# Designing a minibinder against a DUF3969 family protein

The target is a DUF3969 family protein from Gammaproteobacteria.

Target sequence: MKHISVPISKAAMARLDLDACIAGDLIEFYLSEEAYKVLWKTGVIEQINKALNIMIDDFEDEKLLSNERLLHAQQIIESKLVSTNCEILQKLLTLVNSALKHNTGIFFYF

Starting binder sequence: SPKRHYSPAELEAIARRLFAEAKEEVRARGLDPRAIMERARARFRARYAPGLSEEEYRTTKRGVMERVERLLQ

All structures and outcomes here are computed predictions, plausible but untested by experiment.

Step 1. Problem: Neither the binder's D32, in a loop, nor its E38, in helix 2, keeps steady contact with the target. What does D32E+E38R do? Solution: Predicted affinity rises sharply, and both changes are kept. R38 forms a salt bridge with target D19 and rests against target Y109, binder L31 now meets target D19, and E32 has no steady partner. Placing a positive charge near an aspartate is the likely benefit, though this step cannot separate the changes.

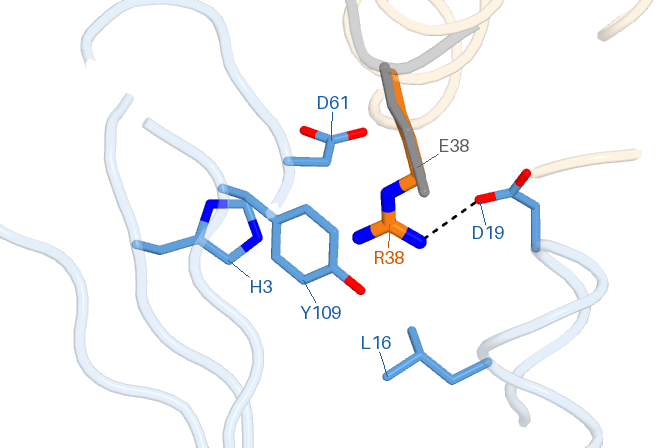
E38R beside target H3, L16, D19, D61 and Y109, with the old binder laid onto the new pose, the old side chain gray, the new one orange and target residues blue. Dashes in these pictures mark polar contacts in a single prediction; the description keeps to bonds found in a majority of the models.

Step 2. Problem: Binder E66, in helix 3, lies against target F59. How does an aromatic ring fare here, with E66Y? Solution: The change is predicted to be harmless but no real help, so E66 stays. The tyrosine only grazes F59, probably too lightly to profit from pairing the rings.

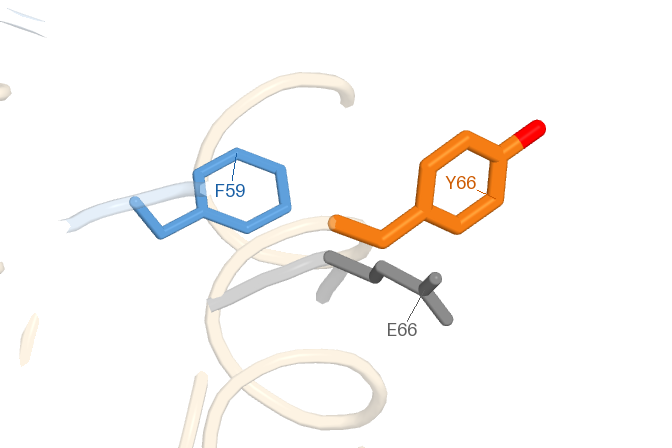
E66Y beside target F59.

Step 3. Problem: Binder R41, in helix 2, touches target F59 and pairs with target D61. Binder K61, in helix 3, forms salt bridges with target D57 and E60, hydrogen-bonds to the target's D58 backbone and lies against its F59 and E60. What follows from R41K+K61I? Solution: The variant ranks worse and is set aside. K41 preserves the arginine's contacts, while I61 retains only target F59. Losing the polar bonds of binder K61 is the likelier cause, although neither change is tested alone.

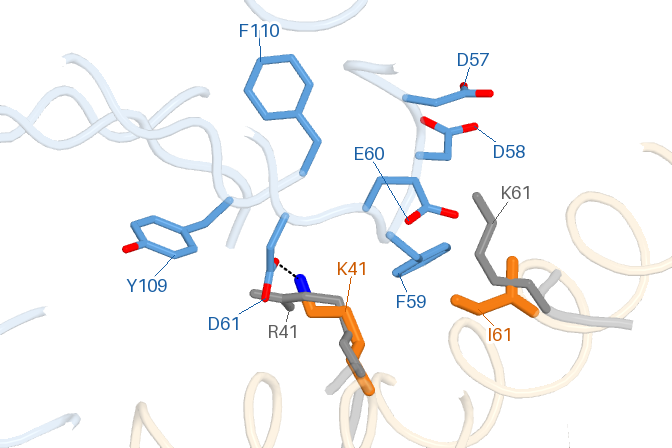
R41K+K61I among target D57, D58, F59, E60, D61, Y109 and F110.

Step 4. Problem: In the best design so far, R58 of helix 3 just brushes target D57. What is the effect of R58Y? Solution: It is predicted to be very harmful, and R58 remains. The binder can no longer be placed reliably on the target. So light a contact hardly explains this, but the positive charge may matter near the target's acidic loop.

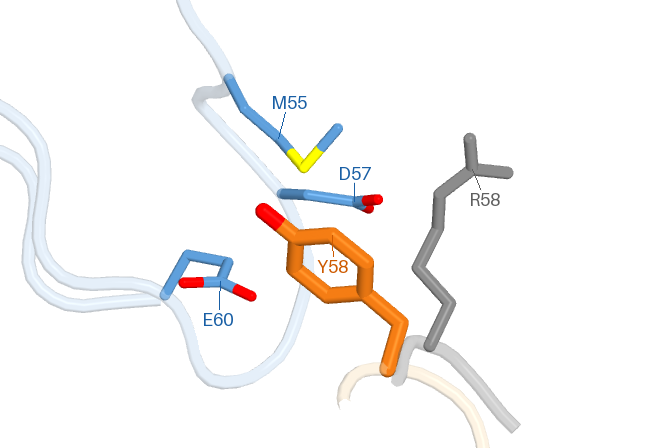
R58Y near target M55, D57 and E60.

Step 5. Problem: Binder A49, in helix 2, has no lasting contact with the target. Where does A49L rank? Solution: It ranks better and joins the best design so far. Leucine has no steady target partner either, so the contacts leave the gain unexplained. It might support the binder's own fold.

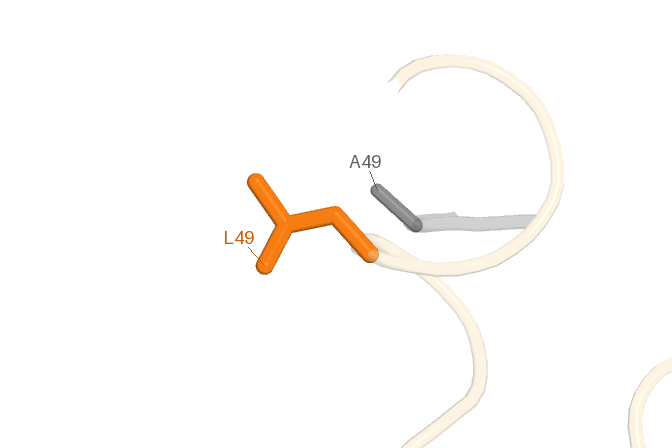
A49L, with no target residue close enough to be drawn.

Step 6. Problem: Binder R38 pairs with target D19 and rests on target Y109, while binder M65, in helix 3, lies against target F59. What does R38E+M65N do? Solution: Predicted affinity falls steeply, and both changes are dropped. E38 puts a negative charge close to target D19, binder L31 and R39 lose that aspartate, and binder R29 loses its hydrogen bond to the target's L18 backbone. N65 still touches F59. Charge repulsion and a polar amide against a hydrophobic ring may both contribute.

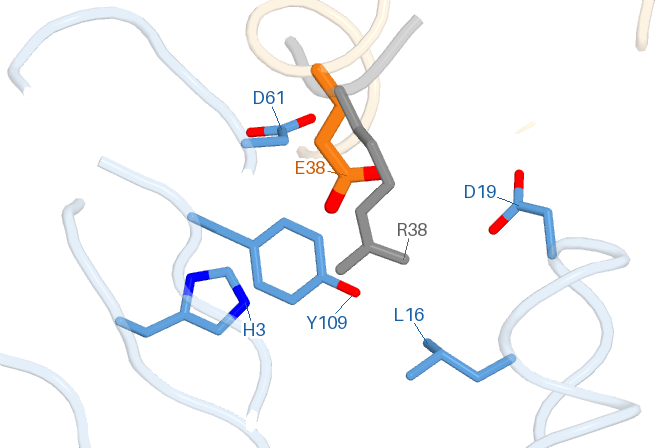
R38E near target H3, L16, D19, D61 and Y109.

Step 7. Problem: Binder R45, in helix 2, forms a salt bridge with target E60. How does R45M, long but uncharged, compare? Solution: It is far inferior by the score, so R45 is retained. No trustworthy bound arrangement emerges. Methionine cannot pair with a carboxylate, which suggests that the salt bridge helps hold the binder in place.

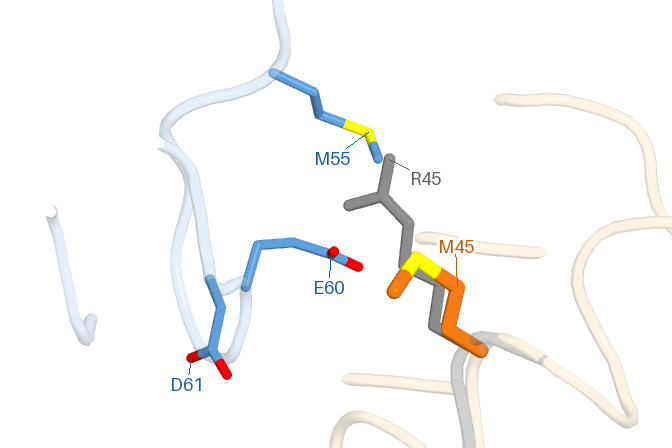
R45M, laid onto the earlier design's pose, near target M55, E60 and D61.

Step 8. Problem: Binder R41 now lies along target F59 and E60 and pairs with target D61. What happens when R41E reverses its charge? Solution: The design ranks far worse and is discarded. Its position on the target becomes uncertain, plausibly because the glutamate would face the target's acidic E60 and D61.

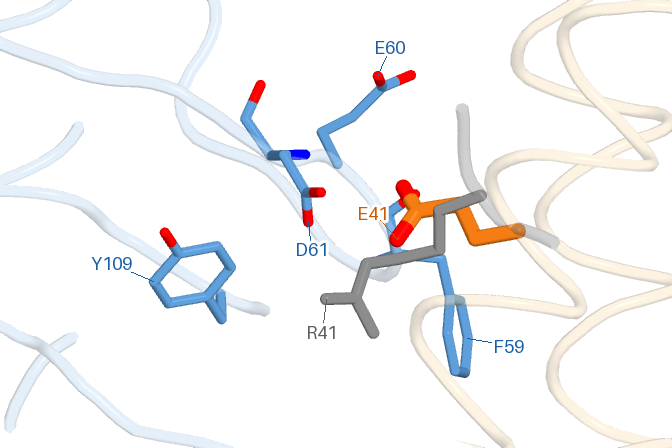
R41E near target F59, E60, D61 and Y109.

Step 9. Problem: Binder R38 has both a charged partner, target D19, and an aromatic one, target Y109. What comes of R38Y? Solution: Predicted affinity falls a long way, and arginine stays. Y38 hydrogen-bonds to target H3 and touches target H3, D19 and Y109, and binder R34 also bonds to that histidine. The added contacts apparently cannot make up for the lost salt bridge.

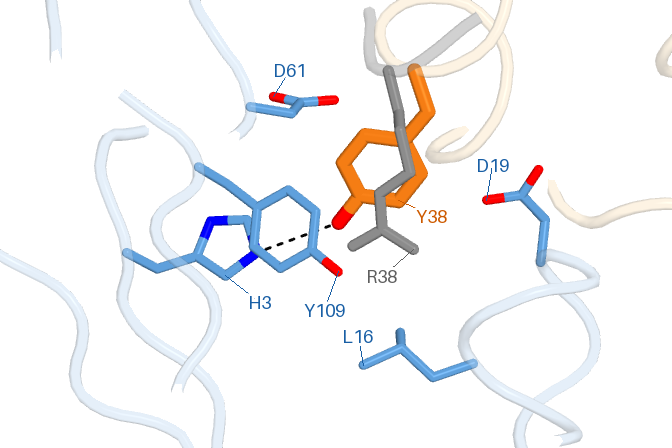
R38Y among target H3, L16, D19, D61 and Y109.

Step 10. Problem: Binder Y57, in helix 3, nestles against target M55 and E60 and hydrogen-bonds to the latter. What does removing its hydroxyl with Y57F do? Solution: The change is predicted to be strongly harmful and is not kept. The binder has no dependable placement. Since the ring remains, the missing hydrogen bond is the likely reason.

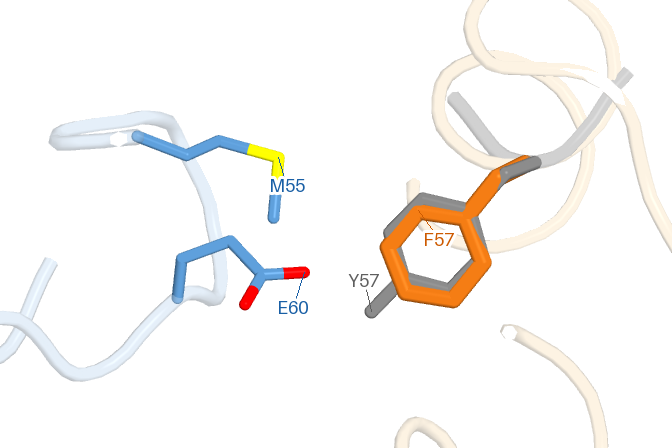
Y57F, laid onto the earlier design's pose, beside target M55 and E60.

Step 11. Problem: Binder R38 still engages target D19 and Y109. How does R38E fare on its own? Solution: It ranks worse and is rejected. The binder shifts, leaving E38 without a steady partner. Binder R29, L31 and R39 lose their contacts with target L18 and D19, while binder R58 gains a salt bridge to target E46. An acid seems unsuited to the area around D19, and the larger loss in step 6 suggests that M65N adds harm there.

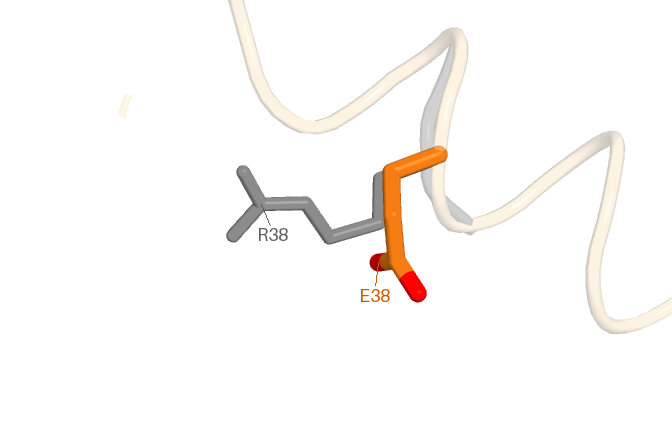
R38E, with the old binder laid onto the new pose and no target residue near enough to be drawn.

Step 12. Problem: Binder K61 contacts target D57, D58, F59 and E60, and binder M65 shares the F59 ring. What is the result of K61I+M65K? Solution: The pair is much inferior by the score, and neither change is adopted. The complex cannot be modelled with confidence. A lysine one helical turn along apparently does not replace K61, though the blame cannot be divided between the changes.

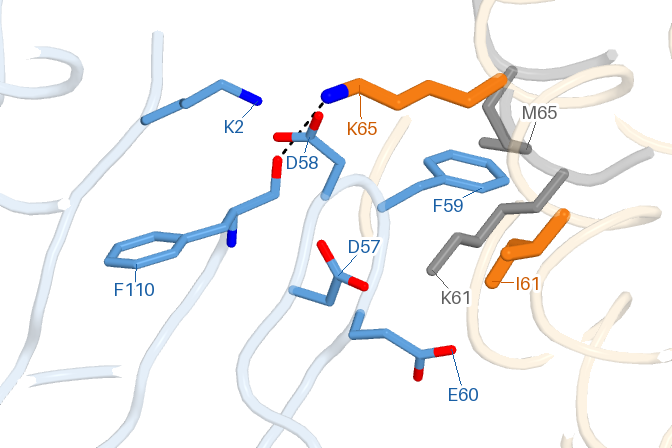
K61I+M65K near target K2, D57, D58, F59, E60 and F110.

Step 13. Problem: Binder M65 meets target F59 with a flexible, nonpolar chain. How does M65F compare? Solution: Predicted affinity rises, and F65 is carried forward. It too lies against F59, now joined by binder E69. Binder A35 reaches target D19 and binder R38 hydrogen-bonds to target H3, while binder K61 loses its packing against target E60. One aromatic ring may fit the other more snugly and settle the wider interface.

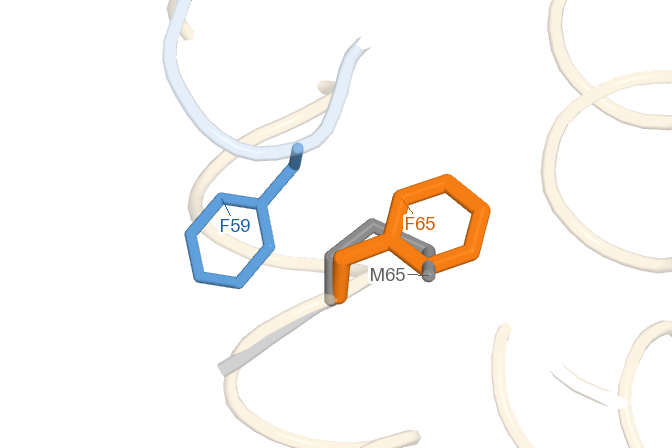
M65F beside target F59.

Step 14. Problem: Binder R34, in helix 2, skims target C21, E28 and Y30, and binder F65 rests on target F59. What does R34M+F65L do? Solution: This variant ranks worse, leaving the best design so far unchanged. M34 has no steady contact, and L65 still meets F59. The contacts gained in step 13 disappear, though others form, including a salt bridge from binder R29 to target D19. The lost ring, the lost charge or both could be responsible.

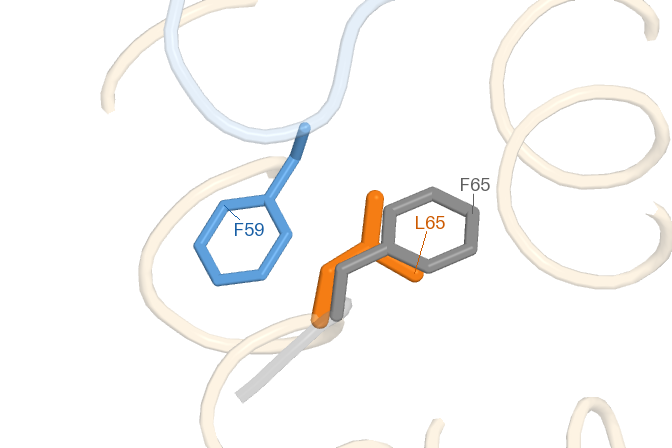
F65L beside target F59.

Step 15. Problem: Binder Y57 still touches target M55 and hydrogen-bonds to target E60. How does Y57F fare with binder F65 in place? Solution: Predicted affinity again falls sharply, so tyrosine stays. F57 scarcely reaches E60, and binder K61 loses its salt bridge to target D57. New hydrogen bonds from binder R34 to target Y30 and from binder R38 to the target's L16 backbone do not compensate. The hydroxyl appears important in both settings.

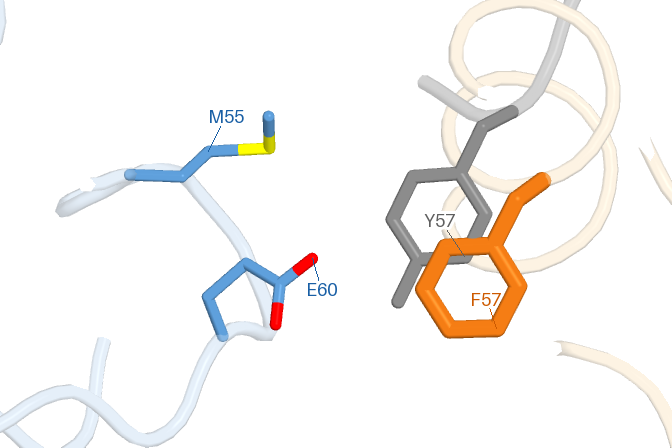
Y57F beside target M55 and E60.

Step 16. Problem: Binder R38 now engages target H3, D19 and Y109. What does the small, neutral side chain of R38A bring? Solution: It is predicted to be harmful and is left out. A38 only grazes target D61, and binder R29, L31 and A35 lose their contacts with target L18 and D19. Merely avoiding an acid here seems insufficient, as the arginine probably anchors this whole patch.

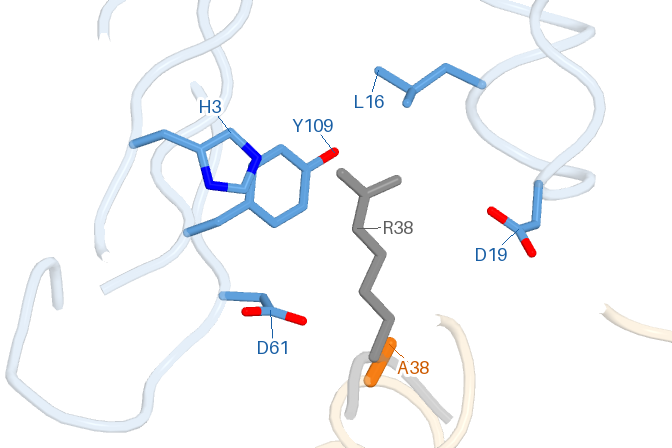
R38A near target H3, L16, D19, D61 and Y109.

Step 17. Problem: Binder L31, in a loop, leans on target D19. Where does L31F rank? Solution: It is inferior by the score, and leucine is kept. F31 finds no steady target contact, and binder R38 loses its hydrogen bond to target H3. The bulkier ring may not fit where leucine sits.

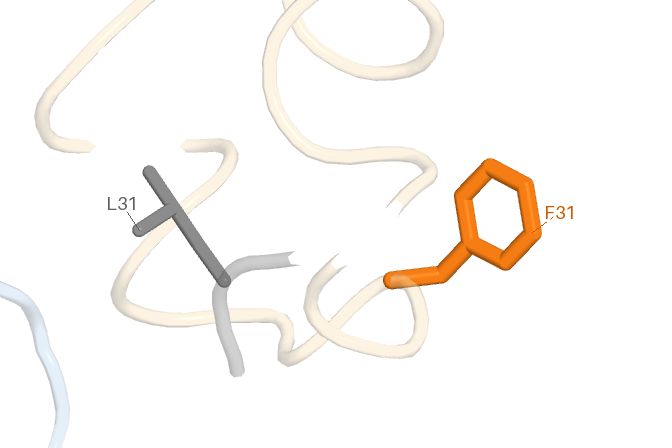
L31F, with the old binder laid onto the new pose and no target residue close enough to be drawn.

The best design overall is that of step 13, which carries D32E+E38R+A49L+M65F. It ranks far better than the start, and its interface is predicted with confidence.

Final binder sequence: SPKRHYSPAELEAIARRLFAEAKEEVRARGLEPRAIMRRARARFRARYLPGLSEEEYRTTKRGVFERVERLLQ

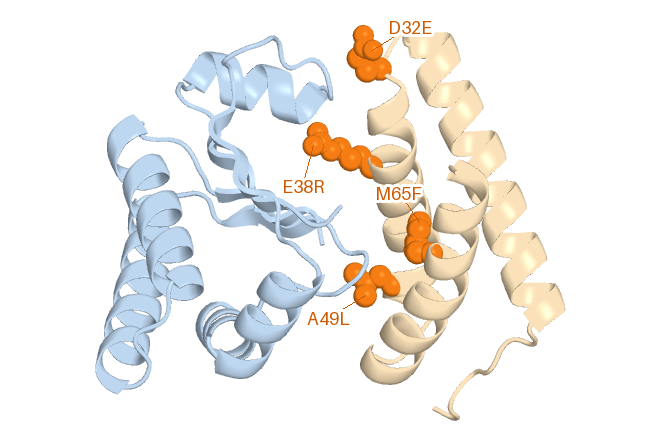
The whole final complex, with the target pale blue, the binder pale orange and the side chains that differ from the start as orange spheres.

What does this target want from a binder? The predictions favor positive side chains facing its acidic residues: binder R38 and R39 at target D19, binder R41 at target D61, binder R45 at target E60, binder R58 at target D57, and binder K61 between target D57 and E60. They also favor tyrosine at binder position 57, with its hydroxyl on target E60, and phenylalanine at binder position 65, against target F59. Leucine is preferred at binder position 31 and, for reasons the contacts do not show, at 49.

The predictions argue against acids at binder positions 38 and 41, against the uncharged replacements tried at 38, 45 and 58, and against phenylalanine at 31 or 57. Isoleucine at binder position 61 and polar residues at 65 also look unfavorable, though that evidence comes only from paired changes.